Mutational analysis of a minibinder against citrate lyase subunit gamma

The target was citrate lyase subunit gamma (acyl carrier protein) from Phytoplasma.

Target sequence: MSNNYENIDSNKIVFCGSLESSDCLVTIEPNNDNKVNISIESPFIRQFGKRIKKLCLDILQERNITTCNLVIQDQGAIDEVIKSRIVTALDRLTKNIEILNSENK

Starting minibinder sequence: NLSDDEIYYLMRVIFAIGYQGVKRFEKELKENGKLSKEKEEFVKNFQADTDYYTNAFDSGVLDQKKFKDYIKKVLEVV

A model of the two together, with the target as the first chain:
């Protein structure tokens, strides 16, 4: 419970993906708002924006993430690509927390 | 008939292909000052067409034959 990012350095930003065609760039950072903020930029925002947002929220809920800023810059990625980028970015965030904790004595 | 999941994945793939085509045609127009009529109409209609098929799908009234014809059109033009 307490390791669900309550002790995260608020300046640690993680990424996964790219701005190439059929990809997306996912950026996740801690925030001071104690809530989840999702920002989506996509050429298909009207067509798929609600579905992309739900995908983000479902993954964050599965991971018990209750506070972060998540930005997706989409260039036409399918859902499997978007999910992969989010999961990888979250894994990078978790690993950074584990490294920081092991370095503190 | 295709399942809803199959239609959704086709929509995602075909819309992405179409968007890449729109970007390429817009660059061609900028560099050459003109496009063929077919390419020009595709670019002009792309957002409205993708909105139409998405709304029909979300409302449960998508005509699959019409959507498959749209897929063929995208693959022929792009």
């Amino acid at each position: 419970m307490s390791n669900n990012y309550e002790n995260i350095d608020s300046n640690k930003i993680v990424f996964c993906g790219s701005l190439e065609s059929s990809d997306c760039l996912v950026t996740i950072e801690p925030n001071n708002d104690n809530k989840v903020n999702i920002s989506i930029e996509s050429p298909f925002i009207r067509q798929f924006g609600k579905r992309i947002k739900k995908l983000c929220l479902d993954i964050l809920q599965e991971r018990n993430i209750t506070t972060c800023n998540l930005v997706i810059q989409d260039q036409g990625a399918i859902d499997e690509v978007i999910k992969s980028r989010i999961v990888t970015a979250l894994d990078r965030l978790t690993k950074n927390i584990e490294i920081l904790n092991s370095e503190n004595k | 008939n295709l399942s809803d999941d199959e239609i959704y994945y086709l929509m995602r793939v075909i819309f992405a292909i179409g968007y890449q085509g729109v970007k390429r045609f817009e660059k061609e127009l900028k560099e050459n000052g003109k496009l063929s009529k077919e390419k020009e109409e595709f670019v002009k209609n792309f957002q409205a067409d993708t909105d139409y098929y998405t709304n029909a799908f979300d409302s449960g009234v998508l005509d699959q034959k019409k959507f498959k014809d749209y897929i063929k059109k995208v693959l022929e033009v792009v």

All structures and effects on binding were computed rather than measured, each outcome reflecting how a structure prediction model judged the interface.

The first variant combined Q47E and T50I in the binder's second helix and gave a predicted gain over the starting design. Both original residues had hydrogen bonded to target Q47. The new glutamate instead formed a salt bridge with target R46, while the isoleucine still packed against target Q47 and also reached target F44. Charge pairing and added nonpolar contact may each have helped, but their effects were not separated. This variant became the current lead.

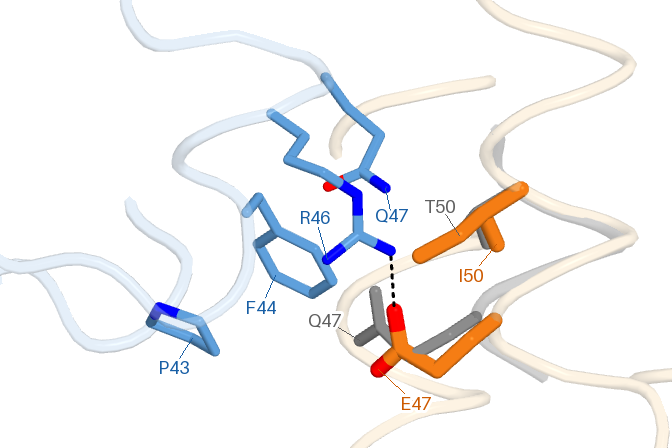
Binder mutations T50I and Q47E beside target P43, F44, R46 and Q47, with old side chains gray, new ones orange and target residues blue. Here and below, any dashes link polar atoms that lie close in one sampled model; the text follows the consensus of the predictions, so the two can differ.

Y8D in the first helix, paired with D51E in the second, produced a large predicted loss. Binder Y8 had rested against target F48, R51 and D79, hydrogen bonding to the last, and binder D51 had engaged target R46 through a salt bridge and target Q47 through a hydrogen bond. The variant could not be placed reliably, but replacing a ring with a small acid near target D79 plausibly cost packing and introduced repulsion.

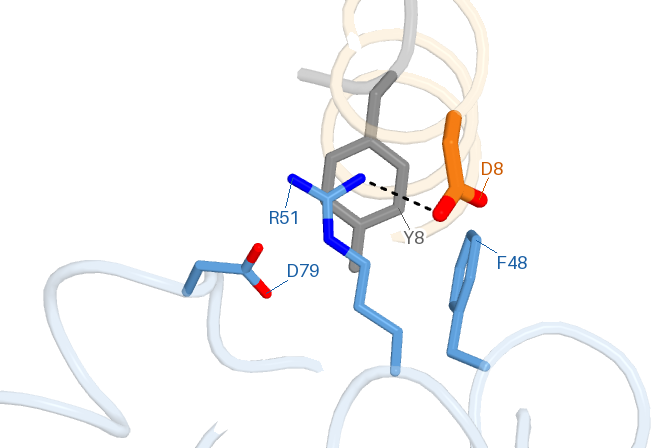
Binder mutation Y8D with target F48, R51 and D79.

A large predicted loss followed Y8F and R12F, both in the first helix. Binder R12 had packed against target F48 and I78, hydrogen bonded to the backbone of target A77 and formed a salt bridge with target D79. No dependable pose emerged. Phenylalanine at both positions removed the groups that had bonded to target D79, which may explain the result.

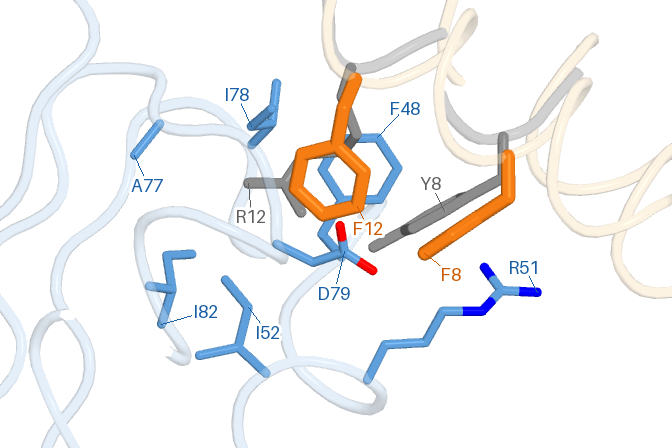
Binder mutations R12F and Y8F among target F48, R51, I52, A77, I78, D79 and I82.

The next variant carried Y8L and A16I in the first helix and showed a large predicted loss, with its position on the target uncertain. Leucine lacked the ring and hydroxyl of binder Y8. Binder A16 had only grazed target F44 and G76, and a branched side chain may have been too bulky there.

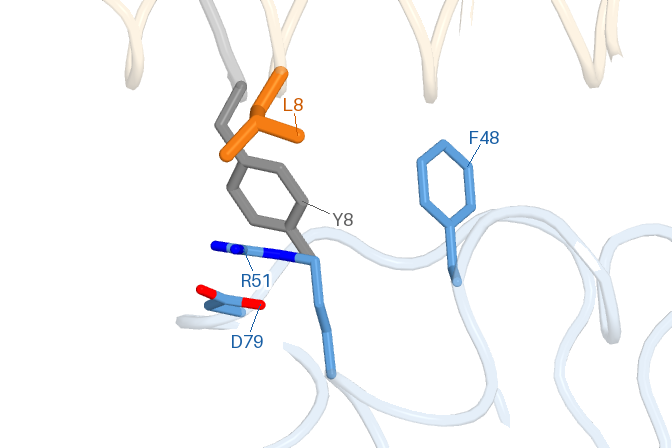
Binder mutation Y8L near target F48, R51 and D79.

With R12Y and Y19F in the first helix, the predicted loss was large. Binder Y19 had lain against target P43 and F44, contacts that phenylalanine could in principle preserve. Removing the charge of binder R12 beside target D79 therefore seemed the likelier cause, although the modelled complex was too uncertain to confirm it.

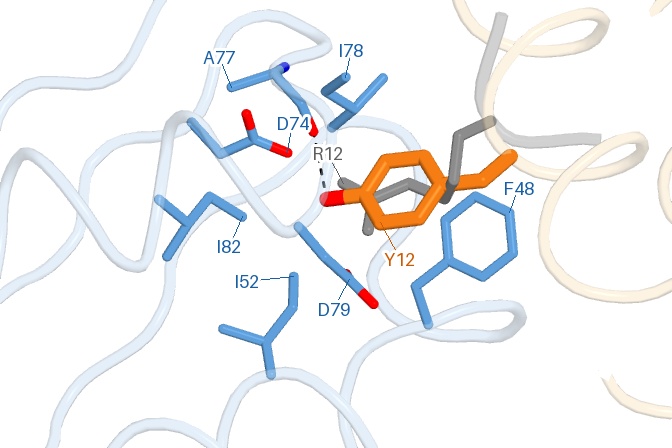
Binder mutation R12Y among target F48, I52, D74, A77, I78, D79 and I82.

In the second helix, I50V and D51F together brought a large predicted loss and left no trustworthy pose. Valine shortened the side chain that had met target F44 and Q47, while phenylalanine could replace neither polar bond of binder D51 to target R46 and Q47. Either change could have contributed.

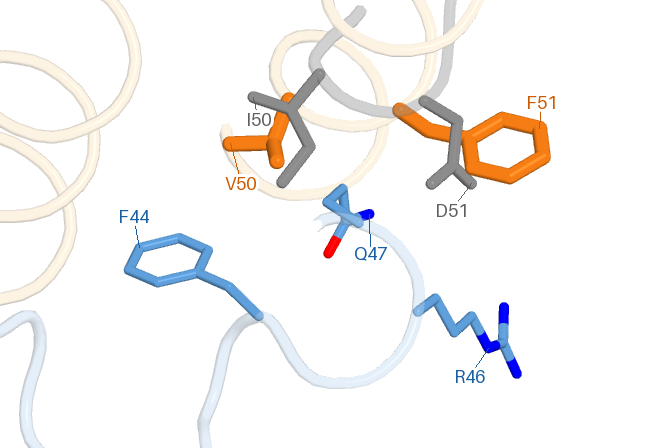
Binder mutations I50V and D51F with target F44, R46 and Q47.

Combining Y8E with Q20N in the first helix led to a large predicted loss. The binding geometry was unresolved, but glutamate presumably suited the neighbourhood of target F48 and D79 poorly. Binder Q20 had hydrogen bonded to target S21, which the shorter asparagine may have struggled to reach.

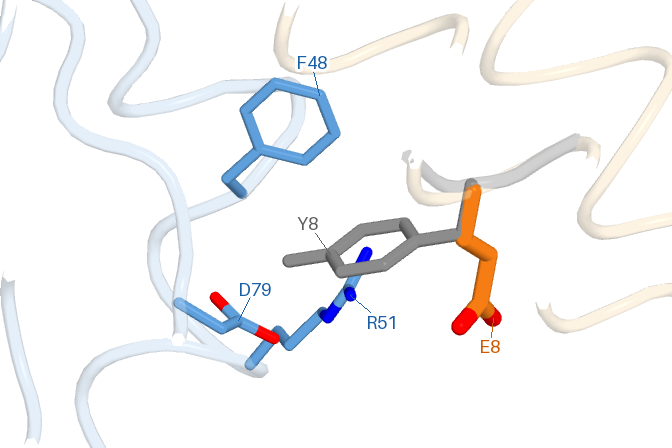
Binder mutation Y8E beside target F48, R51 and D79.

V13F and F15M, also in the first helix, resulted in a large predicted loss. Binder F15 had packed against target F44 and F48, whereas binder V13 had only brushed target I78. In the absence of a reliable pose, weakened aromatic packing at position 15 and crowding at position 13 both remained possible explanations.

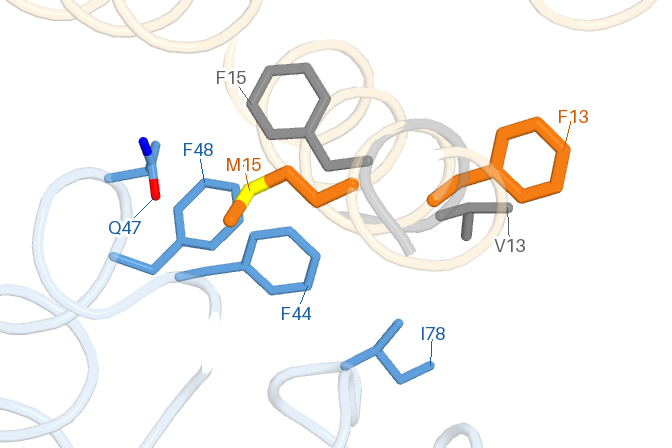
Binder mutations F15M and V13F, laid onto the earlier design's pose, with target F44, Q47, F48 and I78.

Q20E in the first helix and Y53F in the second yielded a predicted gain. Glutamate kept the hydrogen bond to target S21 and now also packed against that loop residue. Binder position 53 made no consistent target contact before or after. The closer fit at target S21 offered one explanation, though an indirect effect of Y53F could not be excluded. Both mutations joined the current lead.

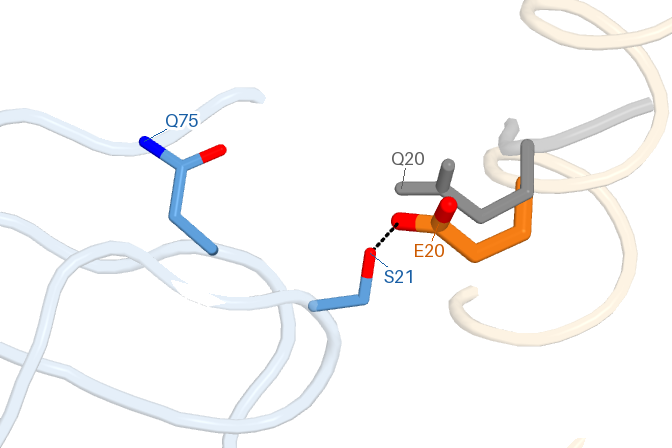
Binder mutation Q20E with target S21 and Q75.

The first-helix pair E28Q and L29K registered a predicted gain. Neither position touched the target consistently in either form, so the contacts did not explain the result. The mutations made the binder's net charge more positive and may have acted through that or through its fold. Both were carried forward in the current lead.

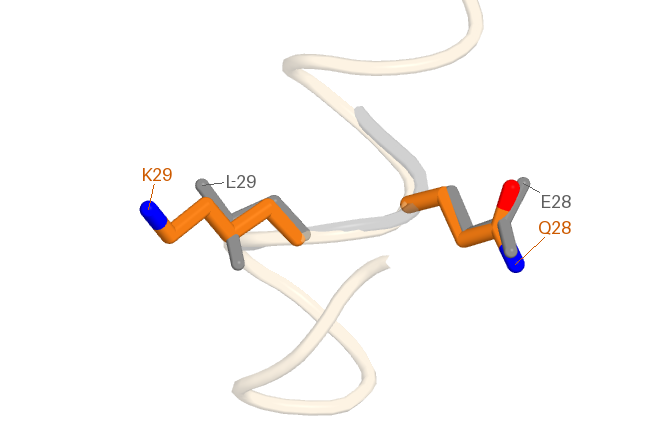
Binder mutations E28Q and L29K, with no target residue near enough to draw.

For R12P in the first helix with D51F in the second, the outcome was a large predicted loss, and the binder found no well-defined placement. The mutations removed the salt-bridge partners of target D79 and R46. Proline, which lacks a backbone amide hydrogen, may also have distorted the helix.

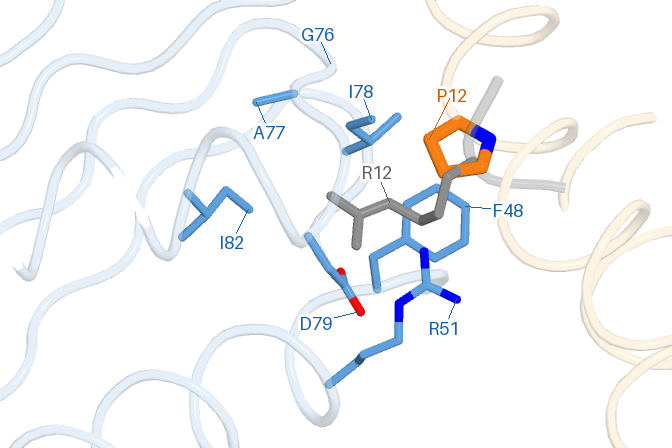
Binder mutation R12P among target F48, R51, G76, A77, I78, D79 and I82.

Introducing Y9W and F15Y into the first helix gave a predicted loss. Binder Y9 had packed against target I78, which tryptophan only skimmed. Tyrosine at position 15 retained target F44 and F48 and added target Q47, while binder Y8 recovered packing and a hydrogen bond with target D79 that the current lead lacked. Poorer packing at target I78, or the cost of burying a hydroxyl among aromatic rings, may have outweighed these additions.

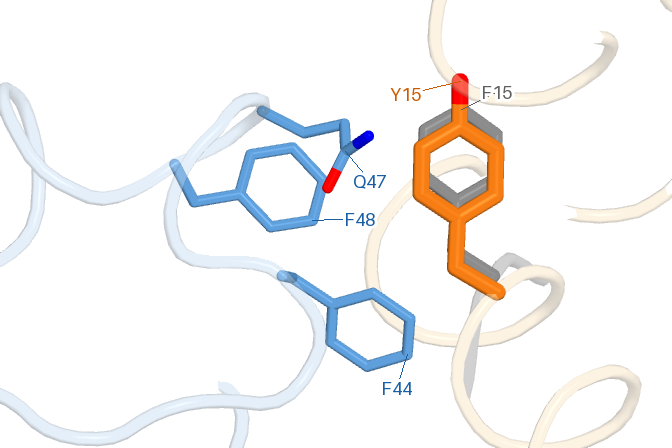
Binder mutation F15Y against target F44, Q47 and F48.

The second-helix mutations F46P and I50F caused a large predicted loss. Binder F46 had packed against target F44, and proline gave up that contact. Phenylalanine at position 50 still met target F44 and Q47, and binder E47 acquired a hydrogen bond to target Q47. The missing ring and possible helix strain made F46P the more plausible cause, although it was not tested alone.

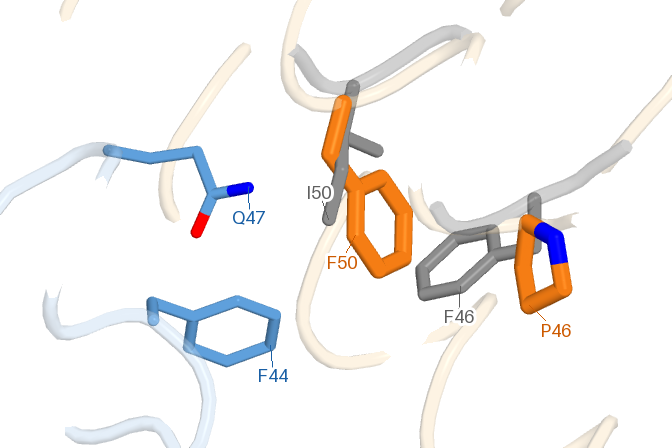
Binder mutations I50F and F46P with target F44 and Q47.

A variant bearing Y8N and D51L showed a large predicted loss and could not be positioned with confidence. Asparagine was probably too small to cover target F48 and R51 as tyrosine had, and leucine offered target R46 and Q47 neither a charge nor a hydrogen-bonding side chain.

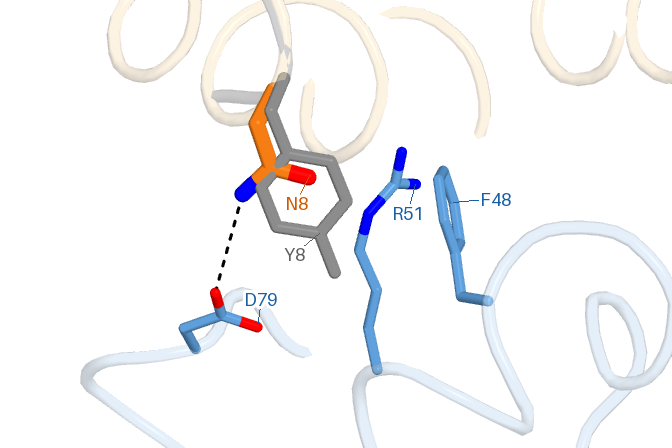
Binder mutation Y8N near target F48, R51 and D79.

When E47L and D51W were placed in the second helix, a large predicted loss followed. Both acidic residues had formed salt bridges with target R46. The new arrangement was uncertain, but two hydrophobic replacements would have left that arginine without either partner.

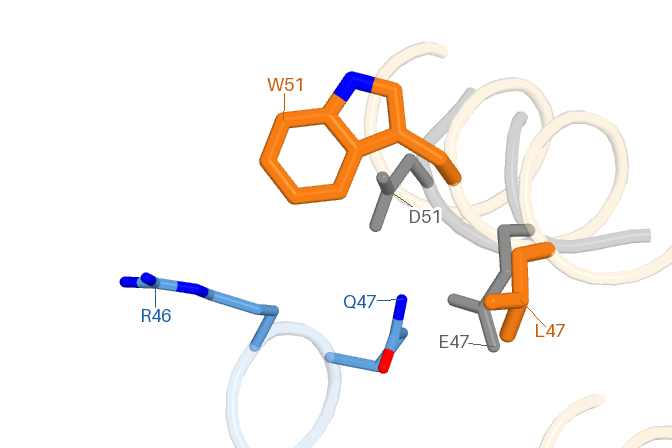
Binder mutations D51W and E47L beside target R46 and Q47.

Y8Q together with F15L amounted to a large predicted loss. Both original rings had contacted target F48, with binder Y8 also meeting target R51 and binder F15 meeting target F44. No convincing pose was obtained, consistent with a need for aromatic packing on this face of the first helix.

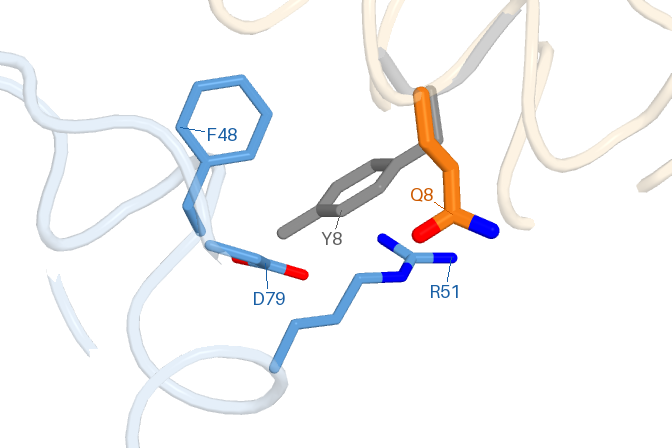
Binder mutation Y8Q, laid onto the earlier design's pose, with target F48, R51 and D79.

The aromatic exchanges Y8W and F46Y returned a large predicted loss. Tryptophan preserved packing against target F48 and R51 and hydrogen bonded to target D79, whereas tyrosine at position 46 scarcely reached target F44, against which phenylalanine had packed. That weakened contact may have mattered, but the contacts did not fully account for the size of the loss.

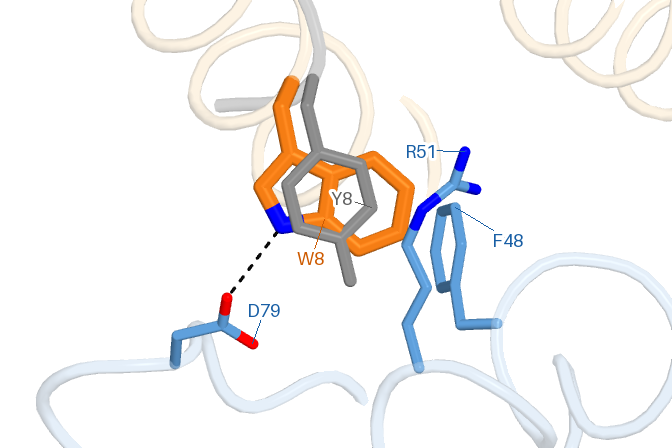
Binder mutation Y8W with target F48, R51 and D79.

E20I in the first helix and D51S in the second produced a predicted loss. Isoleucine packed against target S21 without the former hydrogen bond, and serine kept the bond to target Q47 but not the salt bridge to target R46. Binder F57 also lost contact with target R51. New hydrogen bonds from binder Y8, K23 and E47 to target D79, S21 and Q47, respectively, apparently did not compensate, and the current lead was retained.

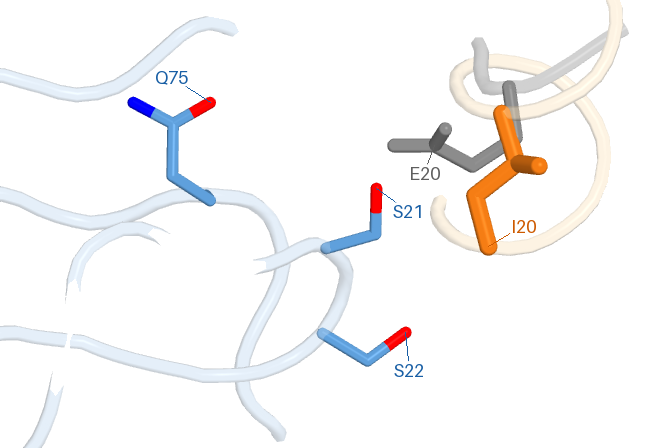
Binder mutation E20I near target S21, S22 and Q75.

The best design overall carried Q20E, E28Q, L29K, Q47E, T50I and Y53F. It showed a large predicted gain over the start, with a confidently modelled interface.

Final sequence: NLSDDEIYYLMRVIFAIGYEGVKRFEKQKKENGKLSKEKEEFVKNFEADIDYFTNAFDSGVLDQKKFKDYIKKVLEVV

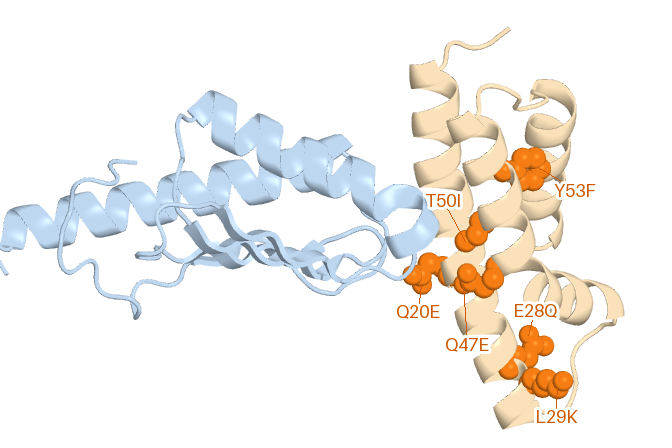
The final complex, with the target pale blue, the binder pale orange and side chains that differ from the start as orange spheres.

Taken together, the predictions favored a binder that covered target F44 and F48 with aromatic and other nonpolar side chains, supplied by binder Y8, M11, F15, Y19, F46 and I50, with binder Y9 against target I78. Around this patch they favored complementary charges: binder R12 for target D79, binder E47 and D51 for target R46, and binder D58 for target R51. Binder E20 provided a hydrogen-bonding partner for target S21. Because mutations came in pairs, and some of these positions were never varied, the individual preferences remained inferences. The changes to avoid, as predicted, were those that stripped rings from the central patch, removed salt bridges or put proline into a helix. Even aromatic exchanges warranted caution, since every variant that replaced binder Y8, F15 or F46 showed a predicted loss.